# Antibody variants against the PUA domain of an archaeal pseudouridine synthase

Our target is the PUA domain of probable tRNA pseudouridine synthase B from Archaeoglobus fulgidus.

Target sequence: LPKIVIKDSAVDAICHGANLSVRGVAYVEKNVKKDSTVAIFTLKNELVAIGRALMDAEDIYRLKKGIAADIQRVMM

Starting Fv, with heavy (HC) and light (LC) chains each numbered sequentially: VH: EVQLVQSGAEVKKPGSSVKVSCKASGYTFTNYYMHWVRQAPGQGLEWIGEIYPKYGDTNYNQKFKDRATLTVDKSTSTAYMELSSLRSEDTAVYYCARGIPPDDRFDAFGIWGQGTLVTVSS VL: DIQMTQSPSSVSASVGDRVTITCKASQGIQNYLAWYQQKPGKSPKLLIYATDNLASGVPSRFSDSGSGTDFTLTISSLQPEDFATYFCQQDYSYPDTFGGGTKVEIK

Here is the predicted structure of the unmutated complex.
């Protein structure tokens, strides 16, 4: 799956059912596309969740506003 | 009353570093982004970066990424901005400013520190 | 980076005048725009954010309009305390960027 790596600050929110805001993203793989299934990892490369990207990788990288991914299943 | 109180003016030589403090009071320090913005004489405002005090997460303007460091001390409710490798064009008033809580509605700078003049001269 | 272009750079006006300031973004920013007032030697003061949200204590003579790329701040009846410099700011994408400012001076 295409990967999104999140900041430490986003981990608790994702584990409690919040969607992933762009501000919580640390890194995003270039092959992430809107509506694709993505794997969400911590900075320590631990799987946190499976979600659906709501933006292309370029927008996730560039924007301050918006939801990067809708969380479908929490793995932690 | 919500206040941001900054450290005093600094005079620095080129190549040195400066660390400006911003002490917050009257609100829960860890719940709001802290931003740093500067204003050179006769110039507009320039965003340096932001820090979320609860976790220490930062975002920097790429222009400053290699020279600026934003930190906090949660025990004293104080934010710090350090700028290294100073040049004459870094002469400016440096402001801390509080943003809104971390949600995606809007990140307006509603509370500002009084500003800290940093003068870099050879 | 999104450039914010303000016009005019200055305006001379009298008490009671209507003053209009424009701000143009180099690309669409939806309504993620804020307006600030700054008096000499003072910190900026937030006036309006995200279109039509007046900050606490800001008089109703201040209003804004626009979306996308073209935005306007209006002071409906200029008061003596309104002589200052005004800046716009986008908060849509990194980095935050500000307009160059508009100085409102007494005529």
């Amino acid at each position: 799956l295409p990967k999104i790596v999140i900041k430490d600050s986003a981990v608790d929110a994702i584990c409690h059912g919040a969607n992933l805001s762009v501000r919580g993203v640390a890194y995003v793989e270039k092959n992430v596309k809107k509506d694709s299934t993505v794997a969400i990892f911590t900075l320590k490369n631990e799987l946190v969740a499976i979600g659906r990207a709501l933006m292309d990788a370029e927008d996730i990288y560039r924007l301050k506003k918006g939801i990067a991914a809708d969380i479908q299943r929490v793995m932690m | 009353e919500v206040q941001l109180v900054q450290s005093g003016a600094e005079v620095k030589k080129p190549g040195s570093s400066v660390k400006v403090s911003c002490k917050a009071s009257g609100y829960t320090f860890t719940n709001y982004y802290m931003h740093w913005v500067r204003q050179a004489p006769g110039q507009g405002l320039e965003w340096i970066g932001e820090i979320y005090p609860k976790y220490g997460d930062t975002n920097y303007n790429q222009k400053f990424k290699d020279r600026a460091t934003l930190t906090v001390d949660k025990s004293t409710s104080t934010a710090y901005m350090e700028l290294s490798s100073l040049r004459s064009e870094d002469t400016a008033v440096y402001y801390c400013a509080r943003g809104i809580p971390p949600d995606d509605r809007f990140d307006a700078f509603g509370i500002w520190g009084q500003g800290t003049l940093v003068t870099v001269s050879s | 980076d999104i450039q914010m272009t303000q016009s005019p750079s200055s305006v001379s006006a009298s008490v009671g005048d209507r003053v209009t300031i424009t701000c143009k973004a180099s690309q669409g920013i939806q309504n993620y725009l804020a307006w600030y007032q700054q008096k000499p030697g003072k910190s900026p003061k937030l006036l309006i954010y995200a279109t039509d949200n007046l900050a606490s204590g800001v008089p109703s003579r201040f209003s804004d309009s626009g979306s996308g790329t073209d935005f306007t701040l209006t002071i409906s009846s200029l008061q003596p305390e309104d002589f200052a410099t005004y800046f716009c700011q986008q908060d849509y994408s990194y980095p935050d960027t500000f307009g160059g400012g508009t100085k409102v001076e007494i005529k």

Every structure and binding effect here is computed; none is measured.

## Trial 1: HC Asp104→Leu, Phe106→Gln, Asp107→Ala; LC Ser93→Gln

Grafting these mutations onto the starting design, our first parent, greatly loosens its predicted grip. In the parent, HC Asp107 forms a salt bridge with target Arg23, which alanine cannot do. That is a plausible cause, but we have no reliable pose to check. We keep the parent.

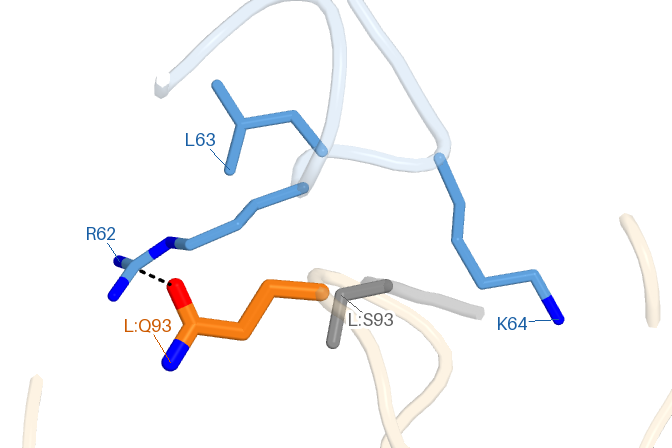
LC Ser93→Gln beside target Arg62, Leu63 and Lys64, with the old side chain gray, the new orange and the target blue. These views use one predicted model apiece and draw its polar contacts as dashes; some don't hold up in repeat predictions, and the text doesn't count them.

## Trial 2: LC Tyr92→Leu, Ser93→Met

As a result of this pair, predicted affinity increases slightly. Both positions still rest against target Leu63, and LC Leu92 keeps the backbone hydrogen bond to target Lys64 while adding contact with Lys65. Aliphatic side chains may suit this patch of leucine and lysine stems. Both mutations carry forward.

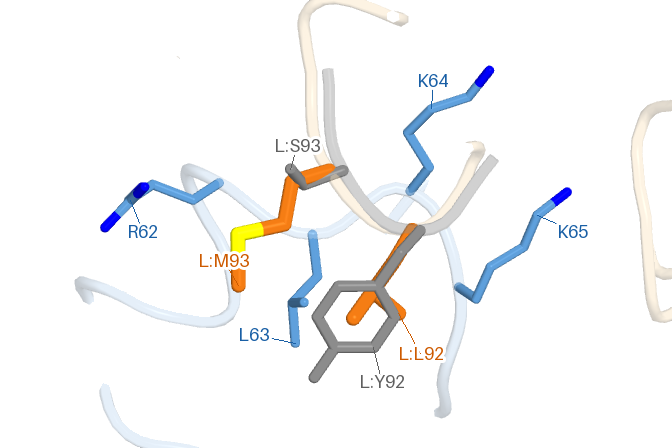
LC Tyr92→Leu and Ser93→Met beside target Arg62 through Lys65.

## Trial 3: HC Arg105→Asp, Asp107→Tyr; LC Tyr32→Gly, Asp91→Ser

With these mutations, the modelled complex stays about as stable as before. Shrinking the LC residues removes salt bridges to target Lys64 and Lys65, along with packing on Lys65, and HC position 107 gives up target Arg23. In return, HC Asp105 pairs with Lys65 and HC Tyr107 hydrogen-bonds to Lys64. The gains seem to offset the losses, and the parent stays.

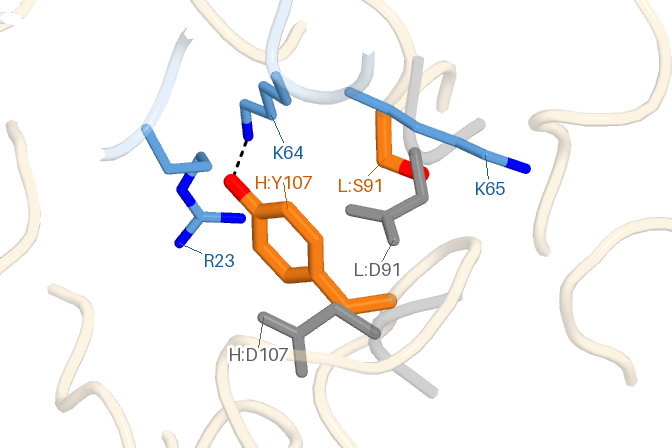
HC Asp107→Tyr and LC Asp91→Ser with target Arg23, Lys64 and Lys65.

## Trial 4: HC Pro101→Gly, Asp103→Ser; LC Asp52→Gly

Our affinity prediction for this trio is a slight improvement over the parent. None of these positions steadily touches the target, before or after. Elsewhere, LC Asp91 trades its salt bridge with target Lys64 for a backbone hydrogen bond to Lys65, so the effect may be indirect, through loop shape. All three carry forward.

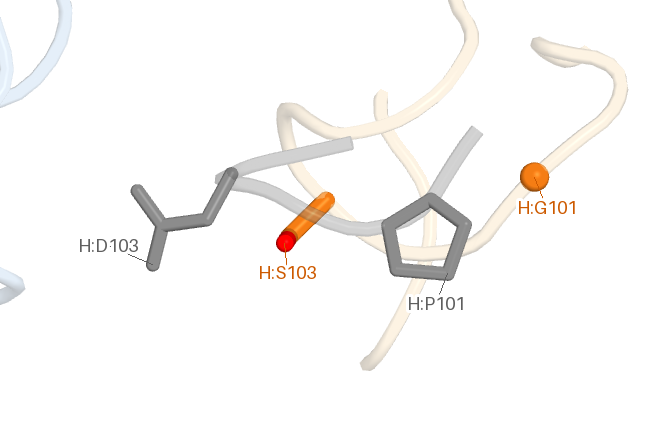
HC Asp103→Ser and Pro101→Gly, with the old binder overlaid on the new pose and no target residue close enough to draw.

## Trial 5: HC Tyr52→Ile, Asp57→Asn, Ile100→Pro

This variant looks like a far worse binder in the prediction, and it cannot be placed with confidence. In the parent, HC Tyr52 lies against target Ser9, while HC Asp57 hydrogen-bonds to that serine and touches target Lys7. Disturbing this patch could be costly, as could proline's constraint on CDR-H3. We discard the set.

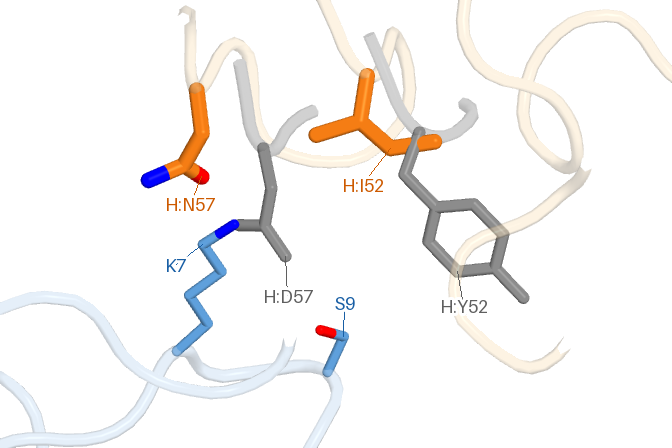
HC Asp57→Asn and Tyr52→Ile near target Lys7 and Ser9.

## Trial 6: LC Tyr32→Trp, Leu92→Gln

In this variant, predicted recognition is poorer than in the parent. LC Trp32 still meets target Lys65, and LC Gln92 keeps leucine's contacts while adding a backbone hydrogen bond to that lysine. The contacts do not explain the decline, and we keep the parent.

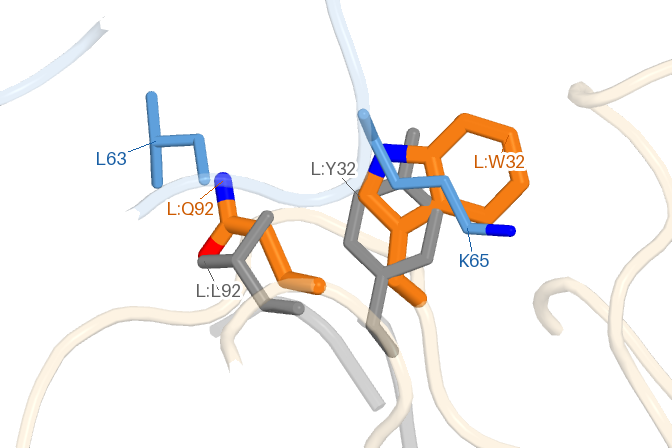
LC Leu92→Gln and Tyr32→Trp with target Leu63 and Lys65.

## Trial 7: HC Tyr33→Trp, Ile100→Asp; LC Ile29→Val, Met93→Gln

Grafting these four onto the parent sharply loosens its modelled grip. No trustworthy pose emerges. Beforehand, HC Tyr33 leans on target Arg23, and LC Met93 on target Arg62 and Leu63. Neither isoleucine makes steady contact, though both may support their loops. We cannot single out a cause, and we keep none.

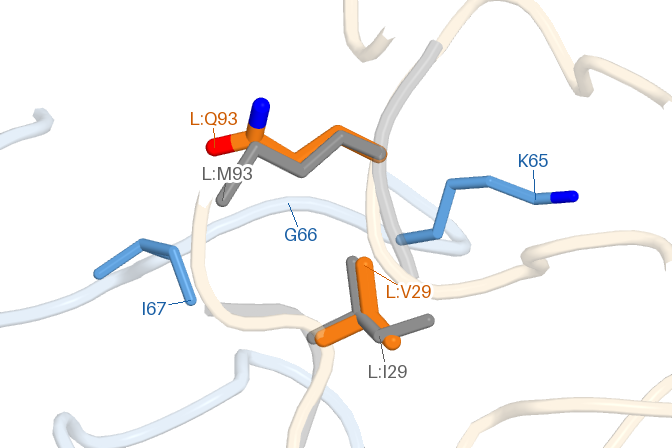
LC Met93→Gln and Ile29→Val near target Lys65, Gly66 and Ile67, with the old binder overlaid on the new pose.

## Trial 8: HC Tyr33→Trp, Lys54→Gly; LC Ile29→Val

As a result of these mutations, computed affinity decreases. HC Trp33 covers target Arg23 as tyrosine does, and the other two positions make no lasting contact. Despite gains elsewhere, backbone hydrogen bonds from LC Asp91 to target Lys65 and LC Tyr94 to target Arg62 disappear, suggesting a disturbed CDR-L3. The parent stays.

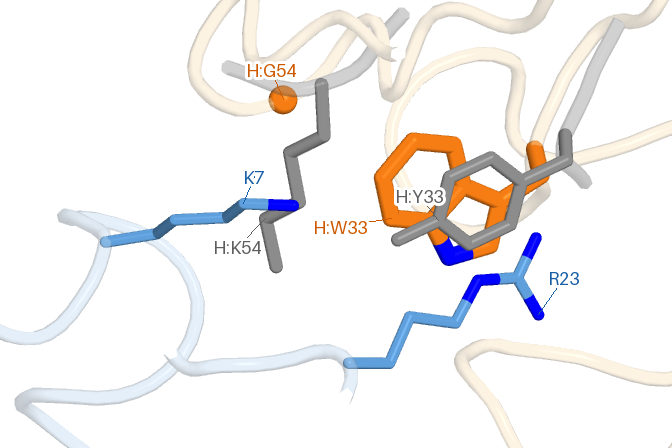
HC Tyr33→Trp and Lys54→Gly with target Lys7 and Arg23.

## Trial 9: HC Tyr33→His, His35→Gln, Asp104→Tyr; LC Tyr94→Glu

Owing to this set, the predicted complex weakens greatly. In the parent, HC Tyr33 and Asp104 both contact target Arg23, while LC Tyr94 holds target Arg62 and Lys64. Altering both patches may be too much, but the new pose is too uncertain to tell. We keep the parent.

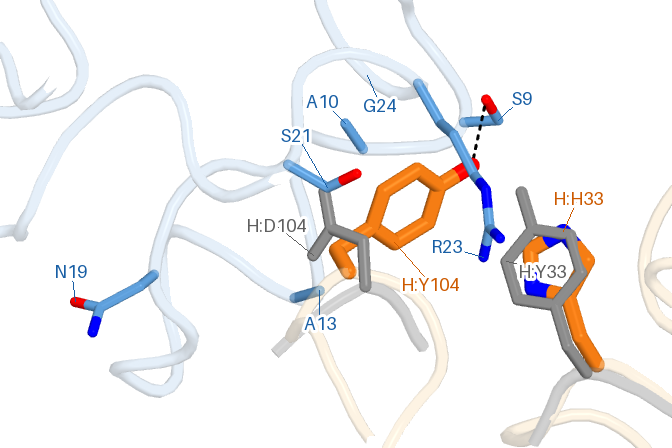
HC Asp104→Tyr and Tyr33→His near target Ser9, Ser21 and Arg23, with the old binder overlaid on the new pose.

## Trial 10: HC Tyr33→Trp, Lys54→Gly

Our affinity prediction here shows no real departure from the parent, which stays. HC Trp33 preserves the packing on target Arg23, and HC Asp104 gains a salt bridge there. Notice that trial 8 differs only by LC Ile29→Val. That points to valine as its liability, perhaps through poorer support of the LC loops.

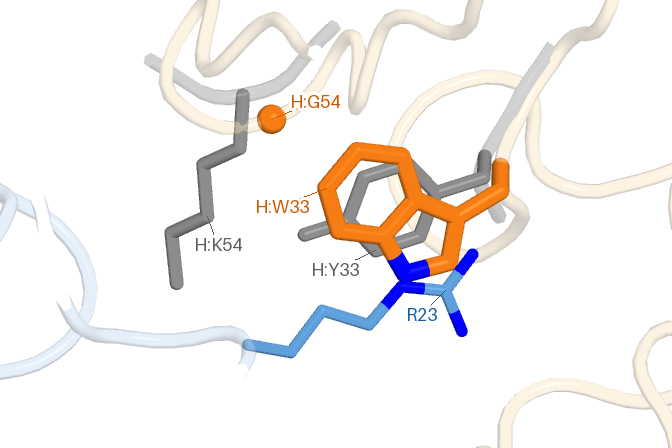
HC Tyr33→Trp and Lys54→Gly with target Arg23.

## Trial 11: HC Tyr33→Trp, Tyr52→Leu, Gly99→Ala, Phe109→Met

This variant is predicted to be a better binder than the parent. HC Trp33 stays on target Arg23, HC Leu52 gives up target Ser9, and HC positions 99 and 109 remain without steady contact. Meanwhile, HC Asp107 gains a salt bridge to target Lys65, perhaps because CDR-H3 repacks. The credit belongs to the group, which carries forward.

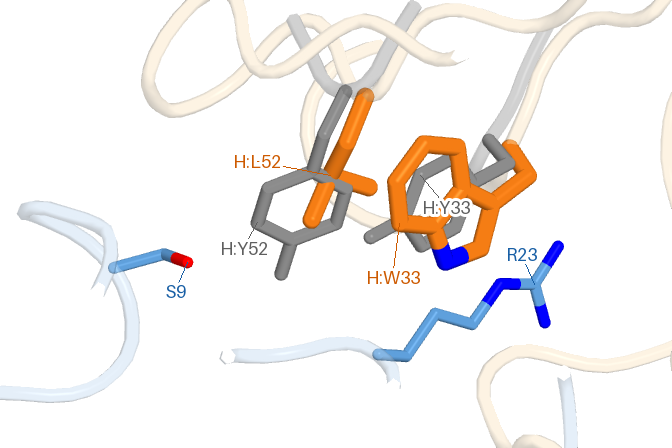
HC Tyr33→Trp and Tyr52→Leu with target Ser9 and Arg23.

## Trial 12: HC Trp33→Tyr, Ser103→Asp, Asp104→Val

In this variant, computed recognition is about equal to the parent's. HC Val104 loses the salt bridge to target Arg23, but keeps its backbone hydrogen bond to target Lys65 and adds packing there. HC Tyr33 still covers Arg23. That bridge therefore seems dispensable in this combination. The parent stays.

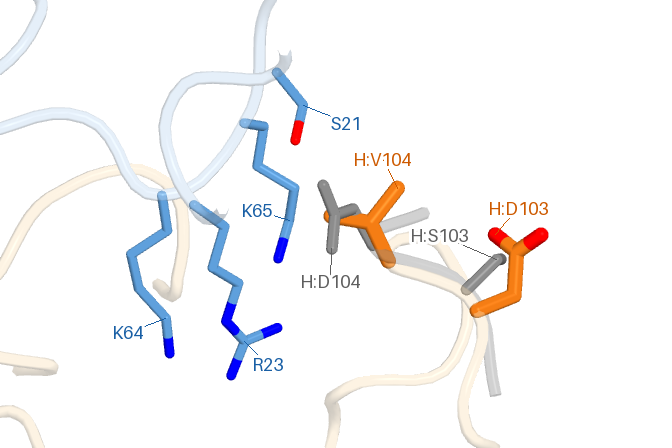
HC Asp104→Val and Ser103→Asp with target Ser21, Arg23, Lys64 and Lys65.

## Trial 13: HC Trp33→Gln, Thr58→Lys, Asn59→Tyr; LC Met93→Tyr

Grafting these onto the parent loosens its predicted grip. HC Gln33 only grazes target Arg23, and HC Asp57 lets go of target Lys7 and Ser9. Those losses apparently outweigh a new hydrogen bond from HC Tyr59 to the Arg23 backbone, while LC Tyr93 keeps methionine's partners. We discard the set.

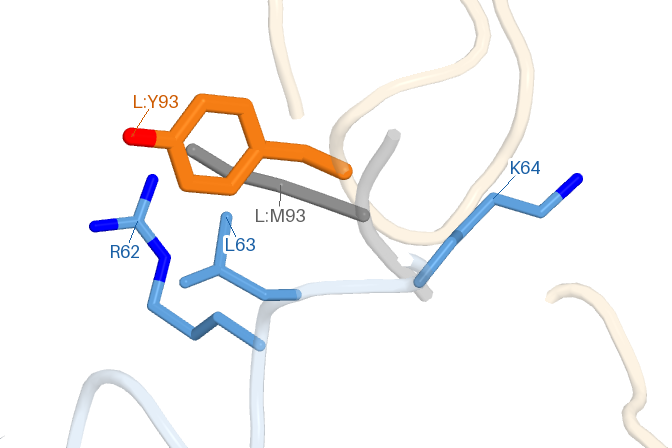
LC Met93→Tyr beside target Arg62, Leu63 and Lys64.

## Trial 14: HC Gly101→Thr, Arg105→Glu, Phe106→Thr

As a result of this trio, expected affinity decreases. None of the old residues makes steady contact, and HC Glu105 and Thr106 merely brush target Lys65. That lysine loses its salt bridges with HC Asp107 and LC Asp91, so an extra acid nearby seems a poor substitute for well-placed ones. We keep the parent.

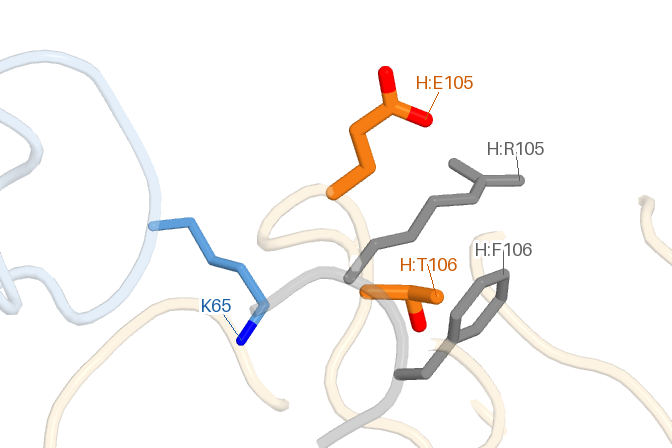
HC Arg105→Glu and Phe106→Thr near target Lys65.

## Trial 15: HC Trp33→Tyr, Gly110→Asp; LC Leu92→Tyr

Owing to these mutations, the modelled complex weakens slightly. HC Tyr33 retains target Arg23, and HC position 110 stays out of steady contact. Target Lys65, however, loses its packing with LC position 92, its bridge to HC Asp107 and its backbone hydrogen bond with LC Asp91, which may explain the dip. The parent stays.

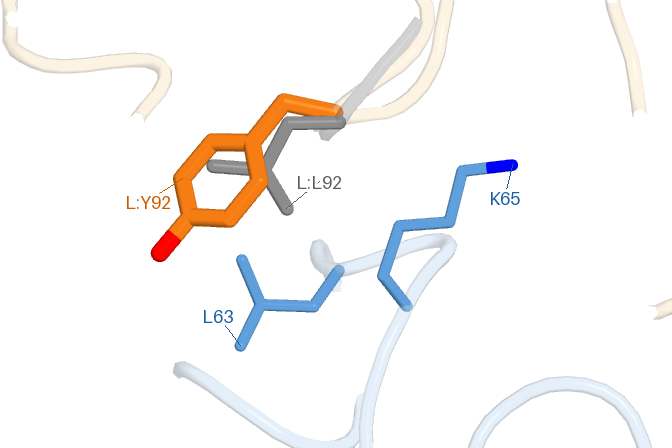
LC Leu92→Tyr with target Leu63 and Lys65.

## Trial 16: HC Lys54→Gly, Asp57→Asn, Ser103→Asn

Our affinity prediction for this set is a steep decline. HC Asn57 still touches target Lys7, but lacks aspartate's charge and loses the hydrogen bond to target Ser9. The other two positions make no steady contact, so the missing carboxylate is our leading suspect. We keep the parent.

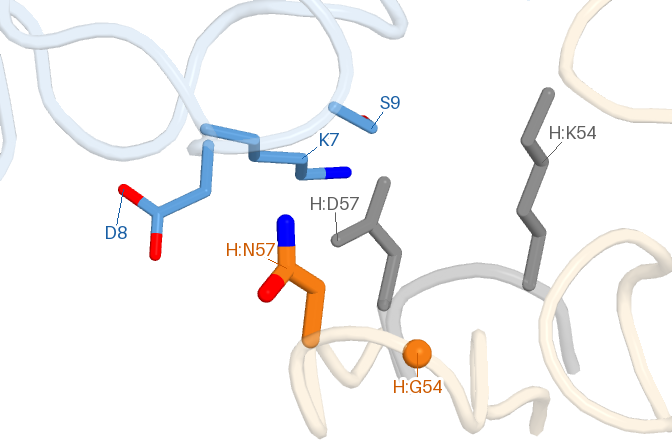
HC Asp57→Asn and Lys54→Gly near target Lys7, Asp8 and Ser9.

## Trial 17: HC Glu50→Gln, Asp57→Gln

This variant looks like a worse binder in the model. HC Glu50 bridges target Arg23 and Lys64, whereas glutamine only hydrogen-bonds to Lys64. HC Gln57 abandons target Ser9 for the Arg23 backbone, and salt bridges to target Lys65 also vanish. Neutral amides seem a poorer match for this basic surface, and the parent stays.

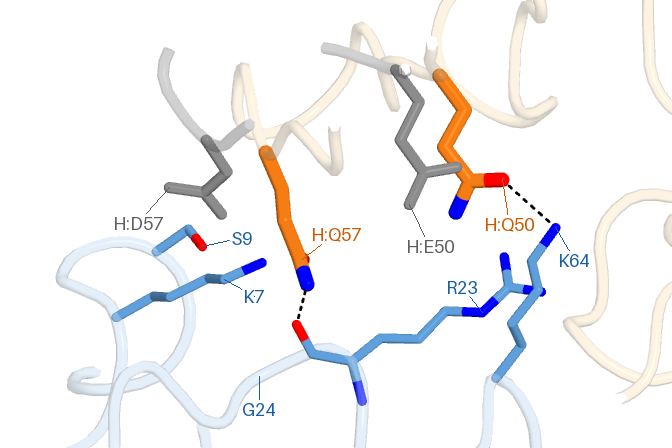
HC Asp57→Gln and Glu50→Gln with target Lys7, Ser9, Arg23 and Lys64.

## Trial 18: HC Asp57→Ala, Asn59→Tyr; LC Gln27→Trp

In this variant, predicted recognition is far poorer than in the parent. The original residues hydrogen-bond to target Ser9, Lys7 and Arg62, respectively. Losing such bonds could explain the result, although we have no dependable pose to inspect. We keep the parent.

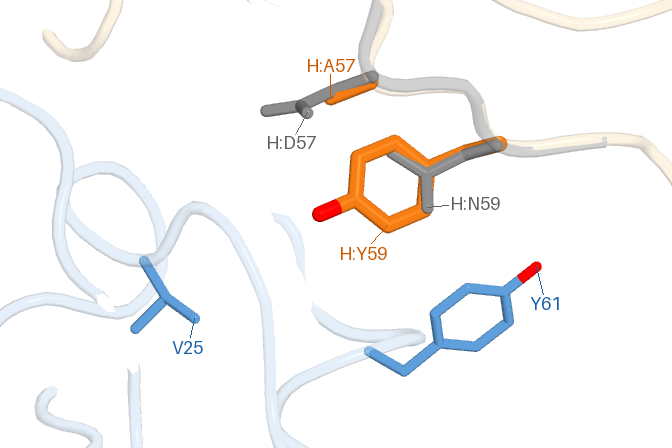
HC Asn59→Tyr and Asp57→Ala near target Val25 and Tyr61, with the old binder overlaid on the new pose.

## The resulting design

Our best design comes from trial 11 and includes the mutations of trials 2 and 4. It is predicted to bind far better than the start, with moderate confidence in its interface.

Final sequence: VH: EVQLVQSGAEVKKPGSSVKVSCKASGYTFTNYWMHWVRQAPGQGLEWIGEILPKYGDTNYNQKFKDRATLTVDKSTSTAYMELSSLRSEDTAVYYCARAIGPSDRFDAMGIWGQGTLVTVSS VL: DIQMTQSPSSVSASVGDRVTITCKASQGIQNYLAWYQQKPGKSPKLLIYATGNLASGVPSRFSDSGSGTDFTLTISSLQPEDFATYFCQQDLMYPDTFGGGTKVEIK

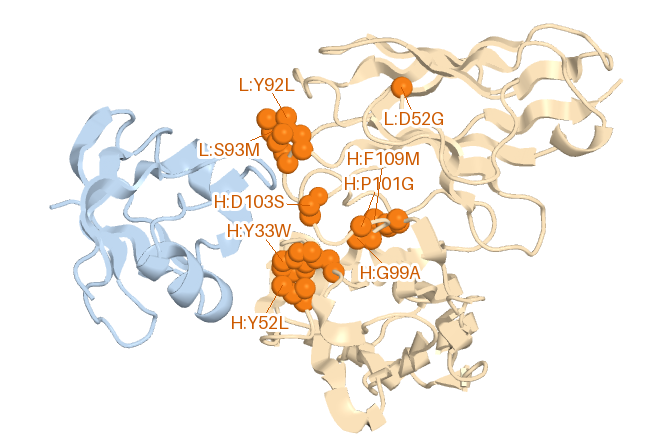
The final complex, with the target pale blue, the binder pale orange and side chains that differ from the start as orange spheres.

## What this target wants

The predictions favor precisely placed acids. HC Glu50 and Asp107, with LC Asp91 and Asp96, surround target Arg23, Lys64 and Lys65. Some of these bridges can be traded when other contacts compensate, and the acid at HC 104 can give way to valine. HC Asp57, facing target Lys7 and Ser9, looks less negotiable: every variant replacing it fares worse, though none changes it alone.

Around those charges, the models favor an aromatic ring, tryptophan or tyrosine, at HC 33 against target Arg23. Along target Arg62 through Lys65, they slightly prefer the hydrophobic pair LC Leu92 and Met93, with backbone hydrogen bonds from LC Leu92 and Tyr94.

Finally, the predictions argue against neutralizing the CDR-H2 acids, stripping contacts from target Lys65 without replacing them, or trimming LC Ile29, which seems to matter even without steadily touching the target.